User: How does a binder grip a site where exposed backbone and acidic side chains lie beside tyrosine rings? Polar groups need partners to replace the water they lose, while the rings offer surface to pack against. My target is the divalent cation tolerance protein from Cryptosporidium, and my binder is a nanobody.

Target: MADKVDEFDAILVYVTTSSQSEALLIAKTLVEQNLCACVNIIPEIRSIYSYDGKINDNIEVMLVIKSTQDLFPALEKNILELHSYEVPEIIATKIDFGHSKFINWIRETVKKE

Starting nanobody: QVQLVESGGGLVQTGGSLRLSCAASGRTDSINAMGWFRQAPGKEREFVSSIMLKRDRTFYANSVKGRFTISRDNAKNTVYLQMNSLKAEDTAVYYCAALTNPFGSALDPNAYEYWGQGTQVTVSS

This is the structural model for those sequences.
């Protein structure tokens, strides 16, 4: 019997934006709607990627979003409605270990309805 | 391999209106966003408005919200900028630009790969 994935498991979601103002708008919107408990904003990252035969080298902003697995579809939908990229980076991973009081706070804070 | 041709600039009185057009040709199916930028003498080029063609999503600089409207025709190869309630500070060369990289921002002039020649808008009292 395979281990059951708990749909309320806490997750980290990573999103990049081109500016601090875009990151702040997304972060505030998600927290205000209880779609996540917390967003950390890393104000400067350097993104190196290949597209159309060219190496791109850009300064971006990283959002680290704390939410639960069941809310990922709503997170993605709301981020896409605000984001200025055609194909934004929206990727997630499960939090395998964490301080239990903090993890419980994430689960209790996010939208349950 | 995208060419952009602006038209519709000119001289107008304060409070008047102008409509700018930007016709795209070439590999237009690769365009994800089209935008308008402007540059006044001695100033940096600034974002005015853009439209994400595949999402039909529009953006406006705070200085033009409520006065300017970006739109496109049904063929989706031409975008327009309707400029109402024009002010002296709107005087600038207006550039049309096209963005093909799906990982670039529709708000960032540095993300736009193709640029028109520019059209002068002059607002006088």
């Amino acid at each position: 019997m395979a281990d059951k994935v708990d749909e309320f498991d806490a997750i980290l979601v990573y999103v990049t934006t081109s500016s601090q103002s875009e990151a702040l708008l997304i972060a505030k919107t998600l927290v205000e709607q209880n779609l996540c408990a917390c967003v950390n904003i890393i104000p400067e990252i350097r993104s190196i990627y290949s597209y159309d035969g060219k190496i791109n080298d850009n300064i971006e902003v990283m959002l680290v979003i704390k939410s639960t697995q069941d809310l990922f579809p709503a997170l993605e939908k709301n981020i896409l409605e605000l984001h200025s990229y055609e194909v934004p980076e929206i990727i997630a991973t499960k939090i395998d270990f964490g301080h239990s009081k903090f993890i419980n706070w994430i689960r209790e804070t996010v939208k349950k309805e | 391999q995208v060419q952009l041709v602006e038209s519709g600039g000119g001289l107008v009185q304060t409070g008047g209106s102008l409509r700018l057009s930007c016709a795209a040709s070439g590999r237009t199916d690769s365009i994800n966003a089209m935008g308008w930028f402007r540059q006044a003498p001695g100033k940096e080029r600034e974002f005015v408005s853009s439209i994400m063609l595949k999402r039909d999503r529009t953006f406006y600089a705070n200085s033009v919200k409520g006065r300017f409207t970006i739109s496109r025709d049904n063929a989706k190869n031409t975008v327009y900028l309707q400029m109402n309630s024009l002010k002296a500070e709107d005087t600038a060369v207006y550039y049309c630009a096209a963005l093909t990289n799906p990982f670039g921002s529709a708000l960032d002039p540095n993300a736009y790969e193709y640029w028109g020649q520019g059209t002068q808008v002059t607002v006088s009292s």

Reply: It has to balance hydrogen bonding, charge and shape. Every structure and binding effect discussed here is a computational prediction, and none is measured. Mutations are always in the binder, and numbering runs sequentially along each chain instead of following an antibody scheme.

User: Imagine a version that differs from the start only by p.Arg55Tyr, p.Arg57Ile, p.Asn101Phe and p.Pro102Phe. How does its affinity compare?

Reply: Predicted affinity is far lower, so the start remains the best design so far. There, Arg55 and Arg57 in the binder's CDR2 loop hydrogen-bond to target backbone. In CDR3, Asn101 bonds to target Tyr49, and Pro102 pairs its backbone with target Glu86 and Val87. The variant has no reliable bound structure, so lost hydrogen bonding is only a plausible cause.

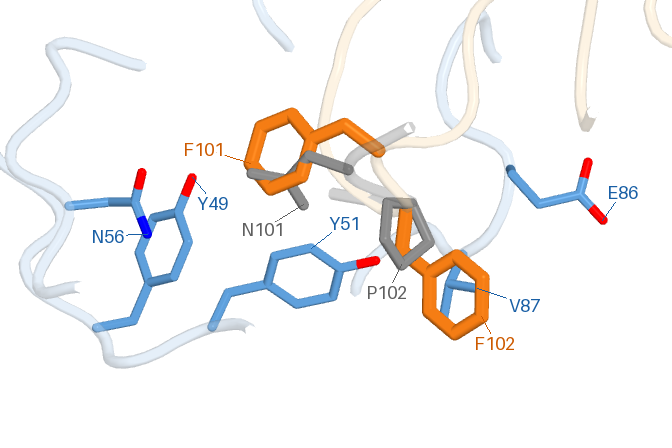
Mutations p.Pro102Phe and p.Asn101Phe near target Tyr49, Tyr51, Glu86 and Val87, with old side chains gray, new ones orange and target residues blue. These views use one predicted model apiece and draw its polar contacts as dashes; the description keeps to bonds found in a majority of the models.

User: Is it a worse binder after p.Asn32Tyr and p.Thr100Val?

Reply: No, it is predicted to bind about the same, and neither mutation is kept. In CDR1, Tyr32 rests against target Glu86 as asparagine does. In CDR3, Val100 only grazes target Tyr51, like the similarly shaped threonine.

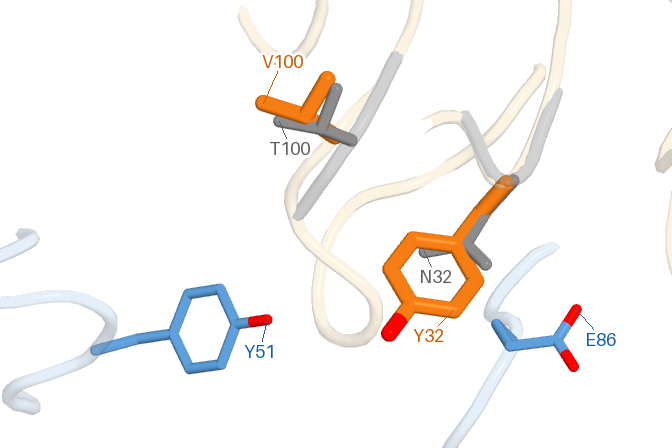
Mutations p.Asn32Tyr and p.Thr100Val with target Tyr51 and Glu86.

User: How do p.Phe59Tyr, p.Asn101Tyr, p.Pro102Leu and p.Gly104Tyr alter recognition of the target?

Reply: Predicted recognition worsens, so the start stands. Binder Tyr59 gains a hydrogen bond to the backbone of target His83, Tyr104 gains one to target Asn56, and Leu102 preserves the backbone pairing. However, binder position 101 loses its bond to target Tyr49, as does Ser105 to target Ser18. The new bonds may not repay those losses.

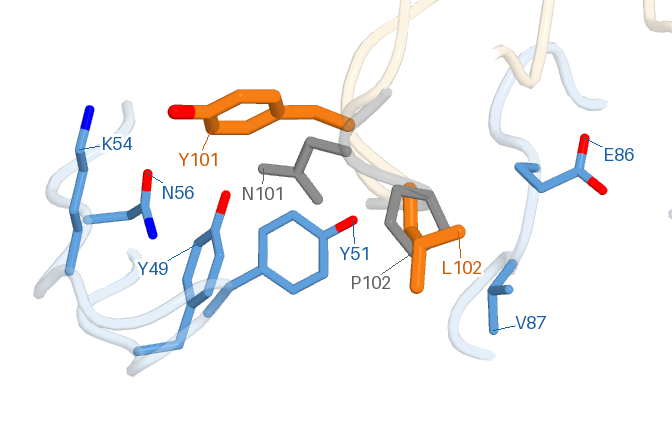
Mutations p.Pro102Leu and p.Asn101Tyr with target Tyr49, Tyr51, Glu86 and Val87.

User: What is the impact of p.Asn32Ser, p.Met52Arg, p.Arg55Lys and p.Leu107Trp on binding strength?

Reply: Computed strength falls sharply, and the set is dropped. In the start, binder Met52 and Leu107 lie against target Ser84, while Arg55 bonds to the target backbone at Leu80, Tyr85 and Glu86. Lysine keeps arginine's charge but lacks its broad fan of hydrogen-bond donors. That may matter, though this variant cannot be placed on the target with confidence.

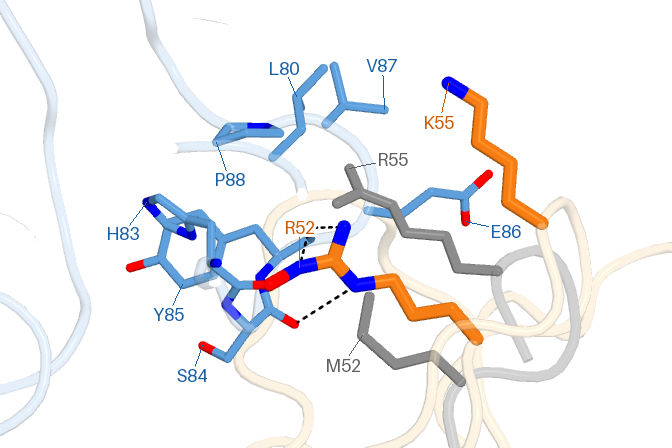
Mutations p.Met52Arg and p.Arg55Lys with target Leu80 and His83 through Pro88.

User: Suppose only p.Arg57Ala and p.Phe59Tyr are made. How does affinity compare?

Reply: It is predicted to be lower, so neither carries forward. Binder Arg57 bonds to the backbone of target Glu81 and Leu82 at a helix end, whereas alanine makes no lasting contact. Binder Tyr59 again bonds to target His83. Losing the helix contact is a plausible cost, but this step does not separate the mutations.

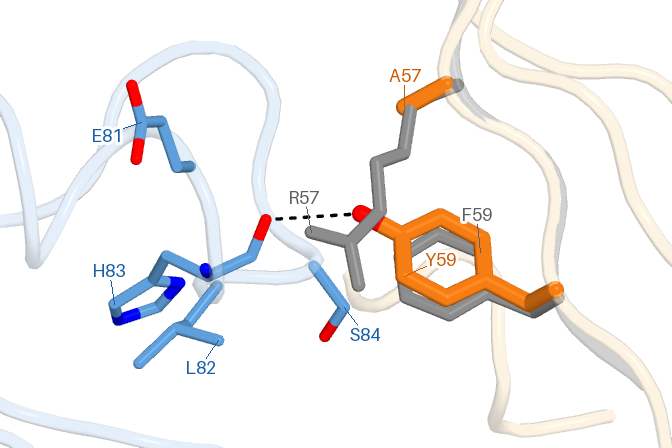
Mutations p.Phe59Tyr and p.Arg57Ala with target Glu81 through Ser84.

User: Does it bind worse after p.Met52Leu alone?

Reply: No, it is predicted to bind better, and becomes the best design so far. Leucine in CDR2 keeps methionine's packing against target Ser84 and Tyr85 and adds Glu86. Binder Arg55 gains hydrogen bonds to target His83 and Glu86, although Arg57 stops packing against target Leu82. The branched, less flexible side chain may seat CDR2 better on this loop.

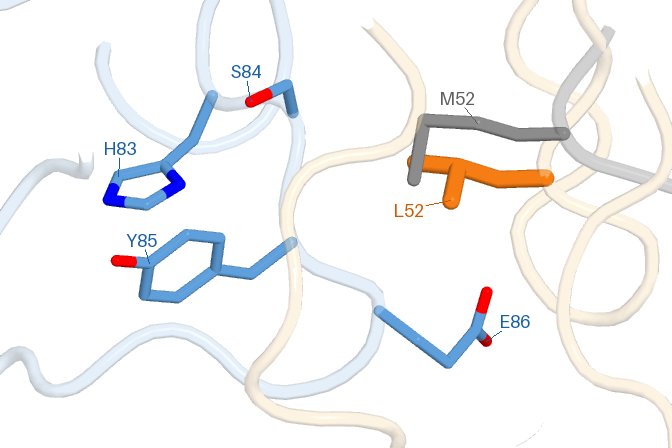
Mutation p.Met52Leu with target His83 through Glu86.

User: How do p.Asn32Ser and p.Arg57Asn change recognition?

Reply: Modelled recognition improves, and both join Leu52. Binder Ser32 adds a hydrogen bond to target Glu86, which also forms a salt bridge with binder Lys54. Binder Arg57, by now just resting against target Glu81, gives way to an asparagine that bonds to the backbone of target Leu80 and Glu81. Short polar groups seem to fit here, though neither mutation can be credited alone.

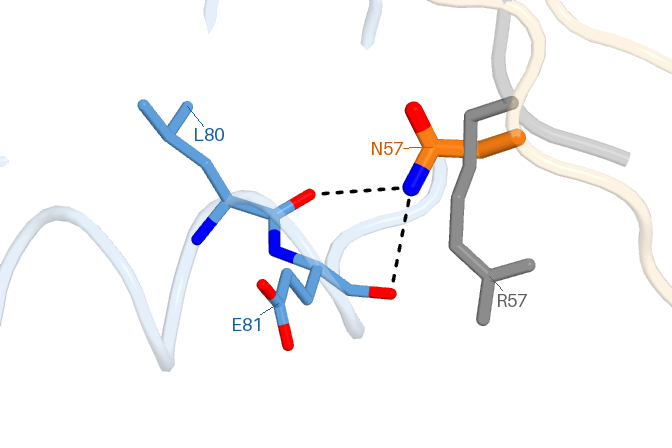
Mutation p.Arg57Asn with target Leu80 and Glu81.

User: What do p.Asn57Ser, p.Pro102Thr, p.Phe103Trp and p.Gly104Phe do to binding strength?

Reply: Predicted strength decreases greatly, and none is kept. Binder Ser57 loses the helix hydrogen bonds, Thr102 and Trp103 lack their predecessors' packing against target Tyr51, and Phe104 only skims the surface. The bond from binder Asn101 to target Tyr49 and the salt bridge also vanish, so the damage appears widespread.

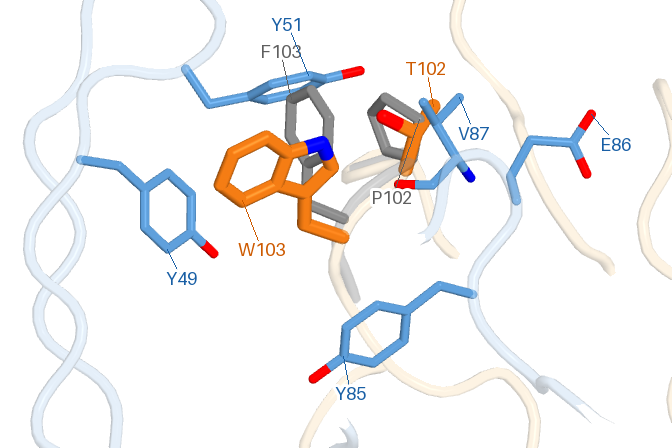
Mutations p.Pro102Thr and p.Phe103Trp with target Tyr49, Tyr51, Glu86 and Val87.

User: Picture the best design so far with just p.Lys54Arg. How does its affinity compare?

Reply: Expected affinity is comparable, so lysine stays for this step. Either side chain in CDR2 lies against target Glu86 and forms a salt bridge with it, suggesting that the two cations serve equally well.

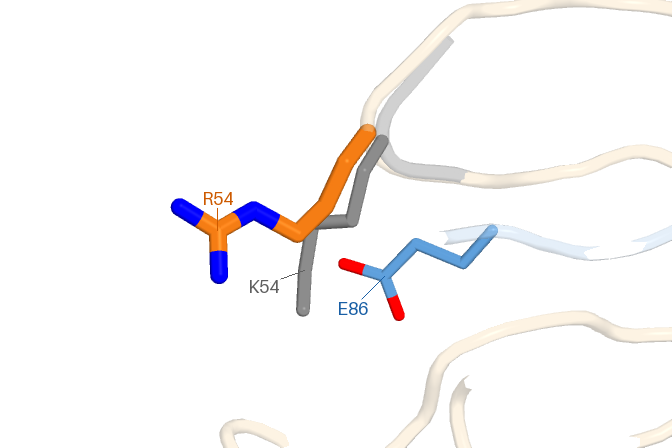
Mutation p.Lys54Arg with target Glu86.

User: Is it a worse binder with p.Arg55Asn and p.Ser105Asn?

Reply: Yes, it is predicted to bind far worse, and both are discarded. Binder Arg55 bonds to the backbone of target Leu80, His83, Tyr85 and Glu86, while the shorter asparagine hardly reaches Leu80. Binder Asn105 retains serine's bonds to target Ser18 and Ser84. The contacts point toward position 55, though its mutation is not tested alone.

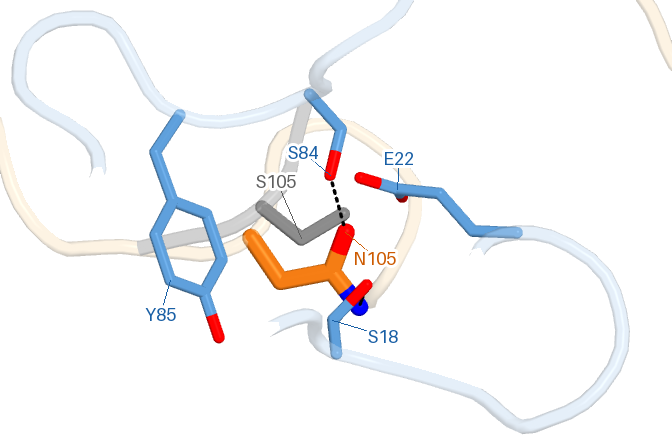
Mutation p.Ser105Asn with target Ser18, Glu22, Ser84 and Tyr85.

User: How is recognition affected by p.Ser32Ala, p.Phe59Leu, p.Phe103Tyr and p.Ser105Pro?

Reply: It is computed to worsen greatly, so the set is left behind. The mutations remove the hydroxyls that let binder Ser32 bond to target Glu86 and Ser105 to target Ser18 and Ser84, and they replace both packing phenylalanines. No dependable bound structure emerges, so the cause is unresolved.

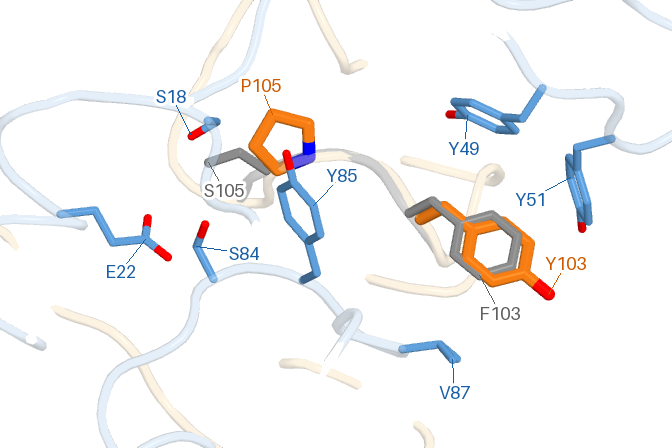
Mutations p.Phe103Tyr and p.Ser105Pro with target Ser18, Tyr49, Tyr51, Ser84 and Val87.

User: What is the impact of p.Asp29Phe on binding strength?

Reply: Predicted strength is essentially unaffected, and aspartate stays. Neither residue at this CDR1 position holds a contact with the target, which probably explains why such a large chemical change matters so little.

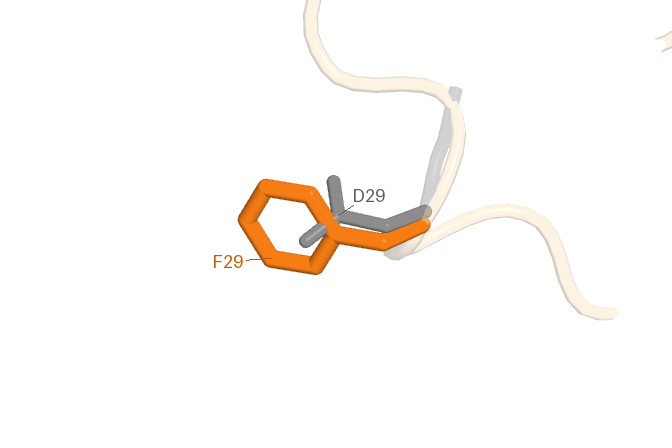
Mutation p.Asp29Phe, with no target residue near enough to draw.

User: If the only difference is p.Gly104Leu, how does affinity compare?

Reply: Modelled affinity is roughly unchanged, and leucine is not adopted. Binder Gly104 brushes target Ser84 and Tyr85, and leucine adds only glancing contact with target Tyr49 and Asn58. Around target Glu86, new hydrogen bonds from the binder's backbone may offset losses that include the salt bridge.

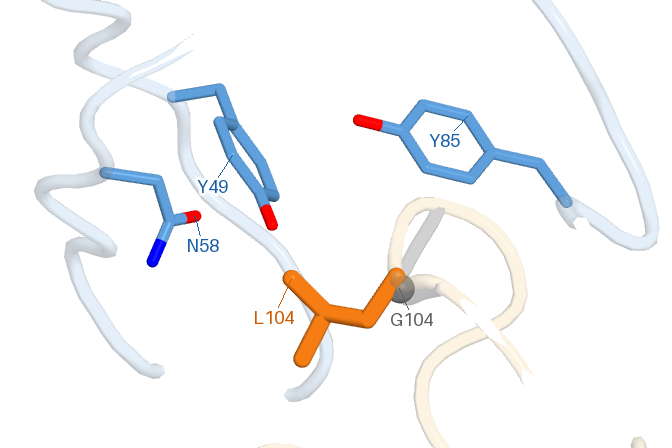
Mutation p.Gly104Leu with target Tyr49, Asn58 and Tyr85.

User: Does it bind worse after p.Leu53Val, p.Lys54Arg, p.Asp56Gly and p.Gly104Arg?

Reply: No, it is predicted to bind better, and all four carry forward. Binder Arg104 packs against target Asn58, beyond glycine's reach. Target Glu86 loses its salt bridge and its bond to binder Ser32, but gains bonds from the backbone of binder Arg54 and Arg55, plus packing from Leu52 and Arg55. Binder Val53 scarcely meets the target and Gly56 makes no stable contact, though they might help CDR2 settle. The gain belongs to the combination.

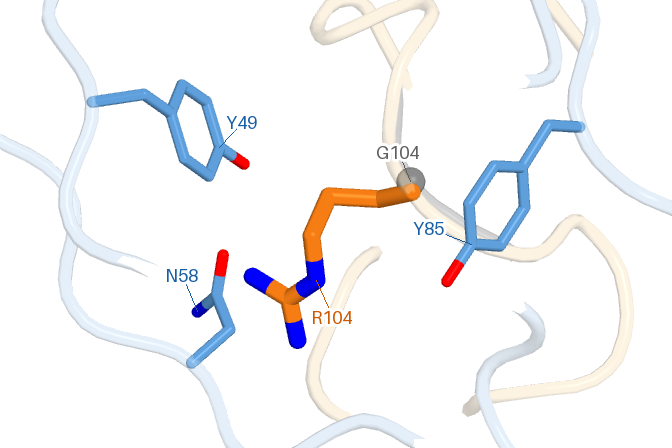
Mutation p.Gly104Arg with target Tyr49, Asn58 and Tyr85.

User: How do p.Ser32Thr, p.Leu52Phe, p.Phe59Lys and p.Asn101Lys alter recognition?

Reply: Predicted recognition becomes much worse, and none is retained. Binder Thr32 and Phe52 keep the old packing partners, and Lys59 trades packing for bonds to target backbone. But Lys101 loses asparagine's hold on target Tyr49 and Tyr51, and binder Arg54 lets go of target Glu86. Those losses may outweigh the new bonds.

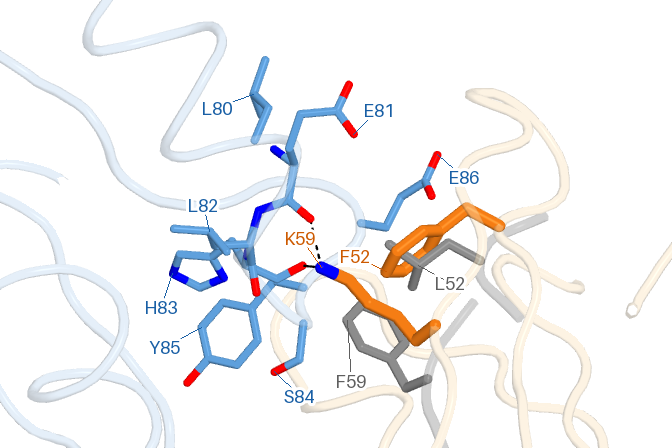
Mutations p.Leu52Phe and p.Phe59Lys with target Leu80 through Glu86.

User: What happens to binding strength with p.Leu52Arg, p.Arg55Gln, p.Asn101Ser and p.Phe103Ser?

Reply: Computed strength drops steeply, leaving the best design so far in place. Binder Arg52 finds the backbone of target Ser84 and Tyr85, but Gln55 bonds only to target Glu86, giving up Leu80, His83 and Tyr85. The small serines in CDR3 hardly engage the target's tyrosines. Both the polar anchor and the aromatic packing appear to suffer.

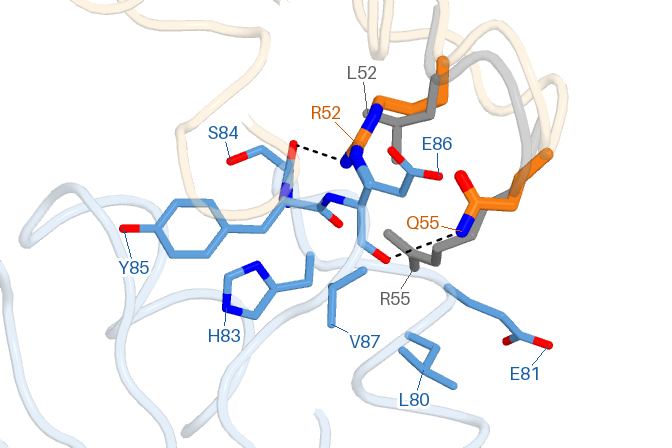
Mutations p.Leu52Arg and p.Arg55Gln with target Leu80 and His83 through Val87.

User: Imagine p.Ser32Tyr, p.Leu52Phe, p.Arg55Gln and p.Leu107Met together. How does affinity compare?

Reply: Predicted affinity is far lower, and the set is dropped. Binder Tyr32 gains a hydrogen bond to target Tyr51, while Phe52 and Met107 preserve the old packing. Gln55, however, merely leans on target Glu86 without any of arginine's hydrogen bonds, and binder Arg54 and Asn57 also lose contacts. A loosened CDR2 is a likely explanation.

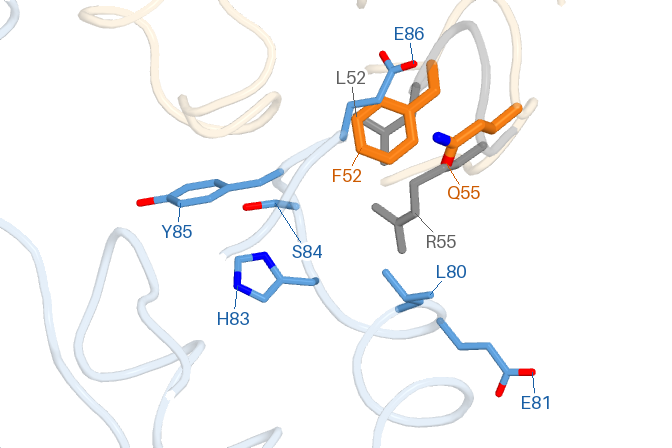
Mutations p.Leu52Phe and p.Arg55Gln with target Leu80 and His83 through Glu86.

User: Which design comes out best overall?

Reply: It is the one carrying p.Asn32Ser, p.Met52Leu, p.Leu53Val, p.Lys54Arg, p.Asp56Gly, p.Arg57Asn and p.Gly104Arg. It is predicted to bind far better than the start, and its interface is modelled with confidence.

Final nanobody: QVQLVESGGGLVQTGGSLRLSCAASGRTDSISAMGWFRQAPGKEREFVSSILVRRGNTFYANSVKGRFTISRDNAKNTVYLQMNSLKAEDTAVYYCAALTNPFRSALDPNAYEYWGQGTQVTVSS

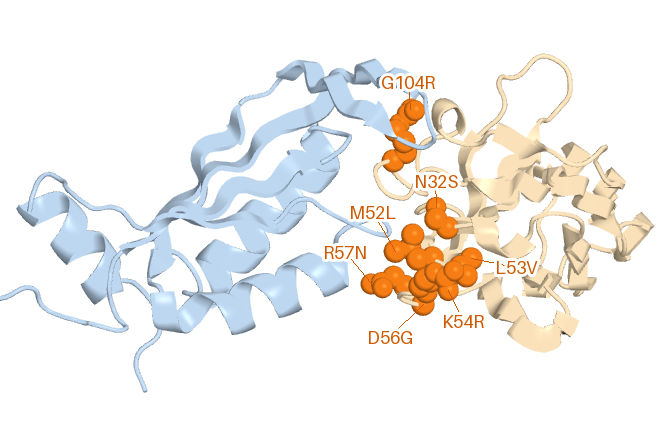
The whole final complex, with the target pale blue, the binder pale orange and side chains that differ from the start as orange spheres.

User: What does this target want from a binder?

Reply: The predictions favor a binder that satisfies the exposed target backbone from Leu80 to Val87. In CDR2, that means the long, donor-rich Arg55 bridging helix end and loop, with a short amide at 57. Leucine suits binder position 52, the only gain traced to a single mutation, and Phe59 covers target His83 and Ser84. Binder Ser32 and a lysine or arginine at 54 lie against target Glu86, where a salt bridge seems optional.

In CDR3, they favor Asn101 bonding to target Tyr49, with the rings of Pro102 and Phe103 against target Tyr51 and Val87. Binder Pro102 and Ala106 pair backbone to backbone with the target loop, Ser105 bonds to target Ser18 and Ser84, and Leu107 adds nonpolar packing. Binder position 104 has room for an arginine reaching target Asn58.

They argue against replacing binder Arg55, Phe59 or Asn101 through Phe103. Every variant that does so is predicted to bind worse, although always alongside other mutations. They also give little reason to add bulk that scarcely reaches the target, or to buy a new hydrogen bond at the cost of the existing network.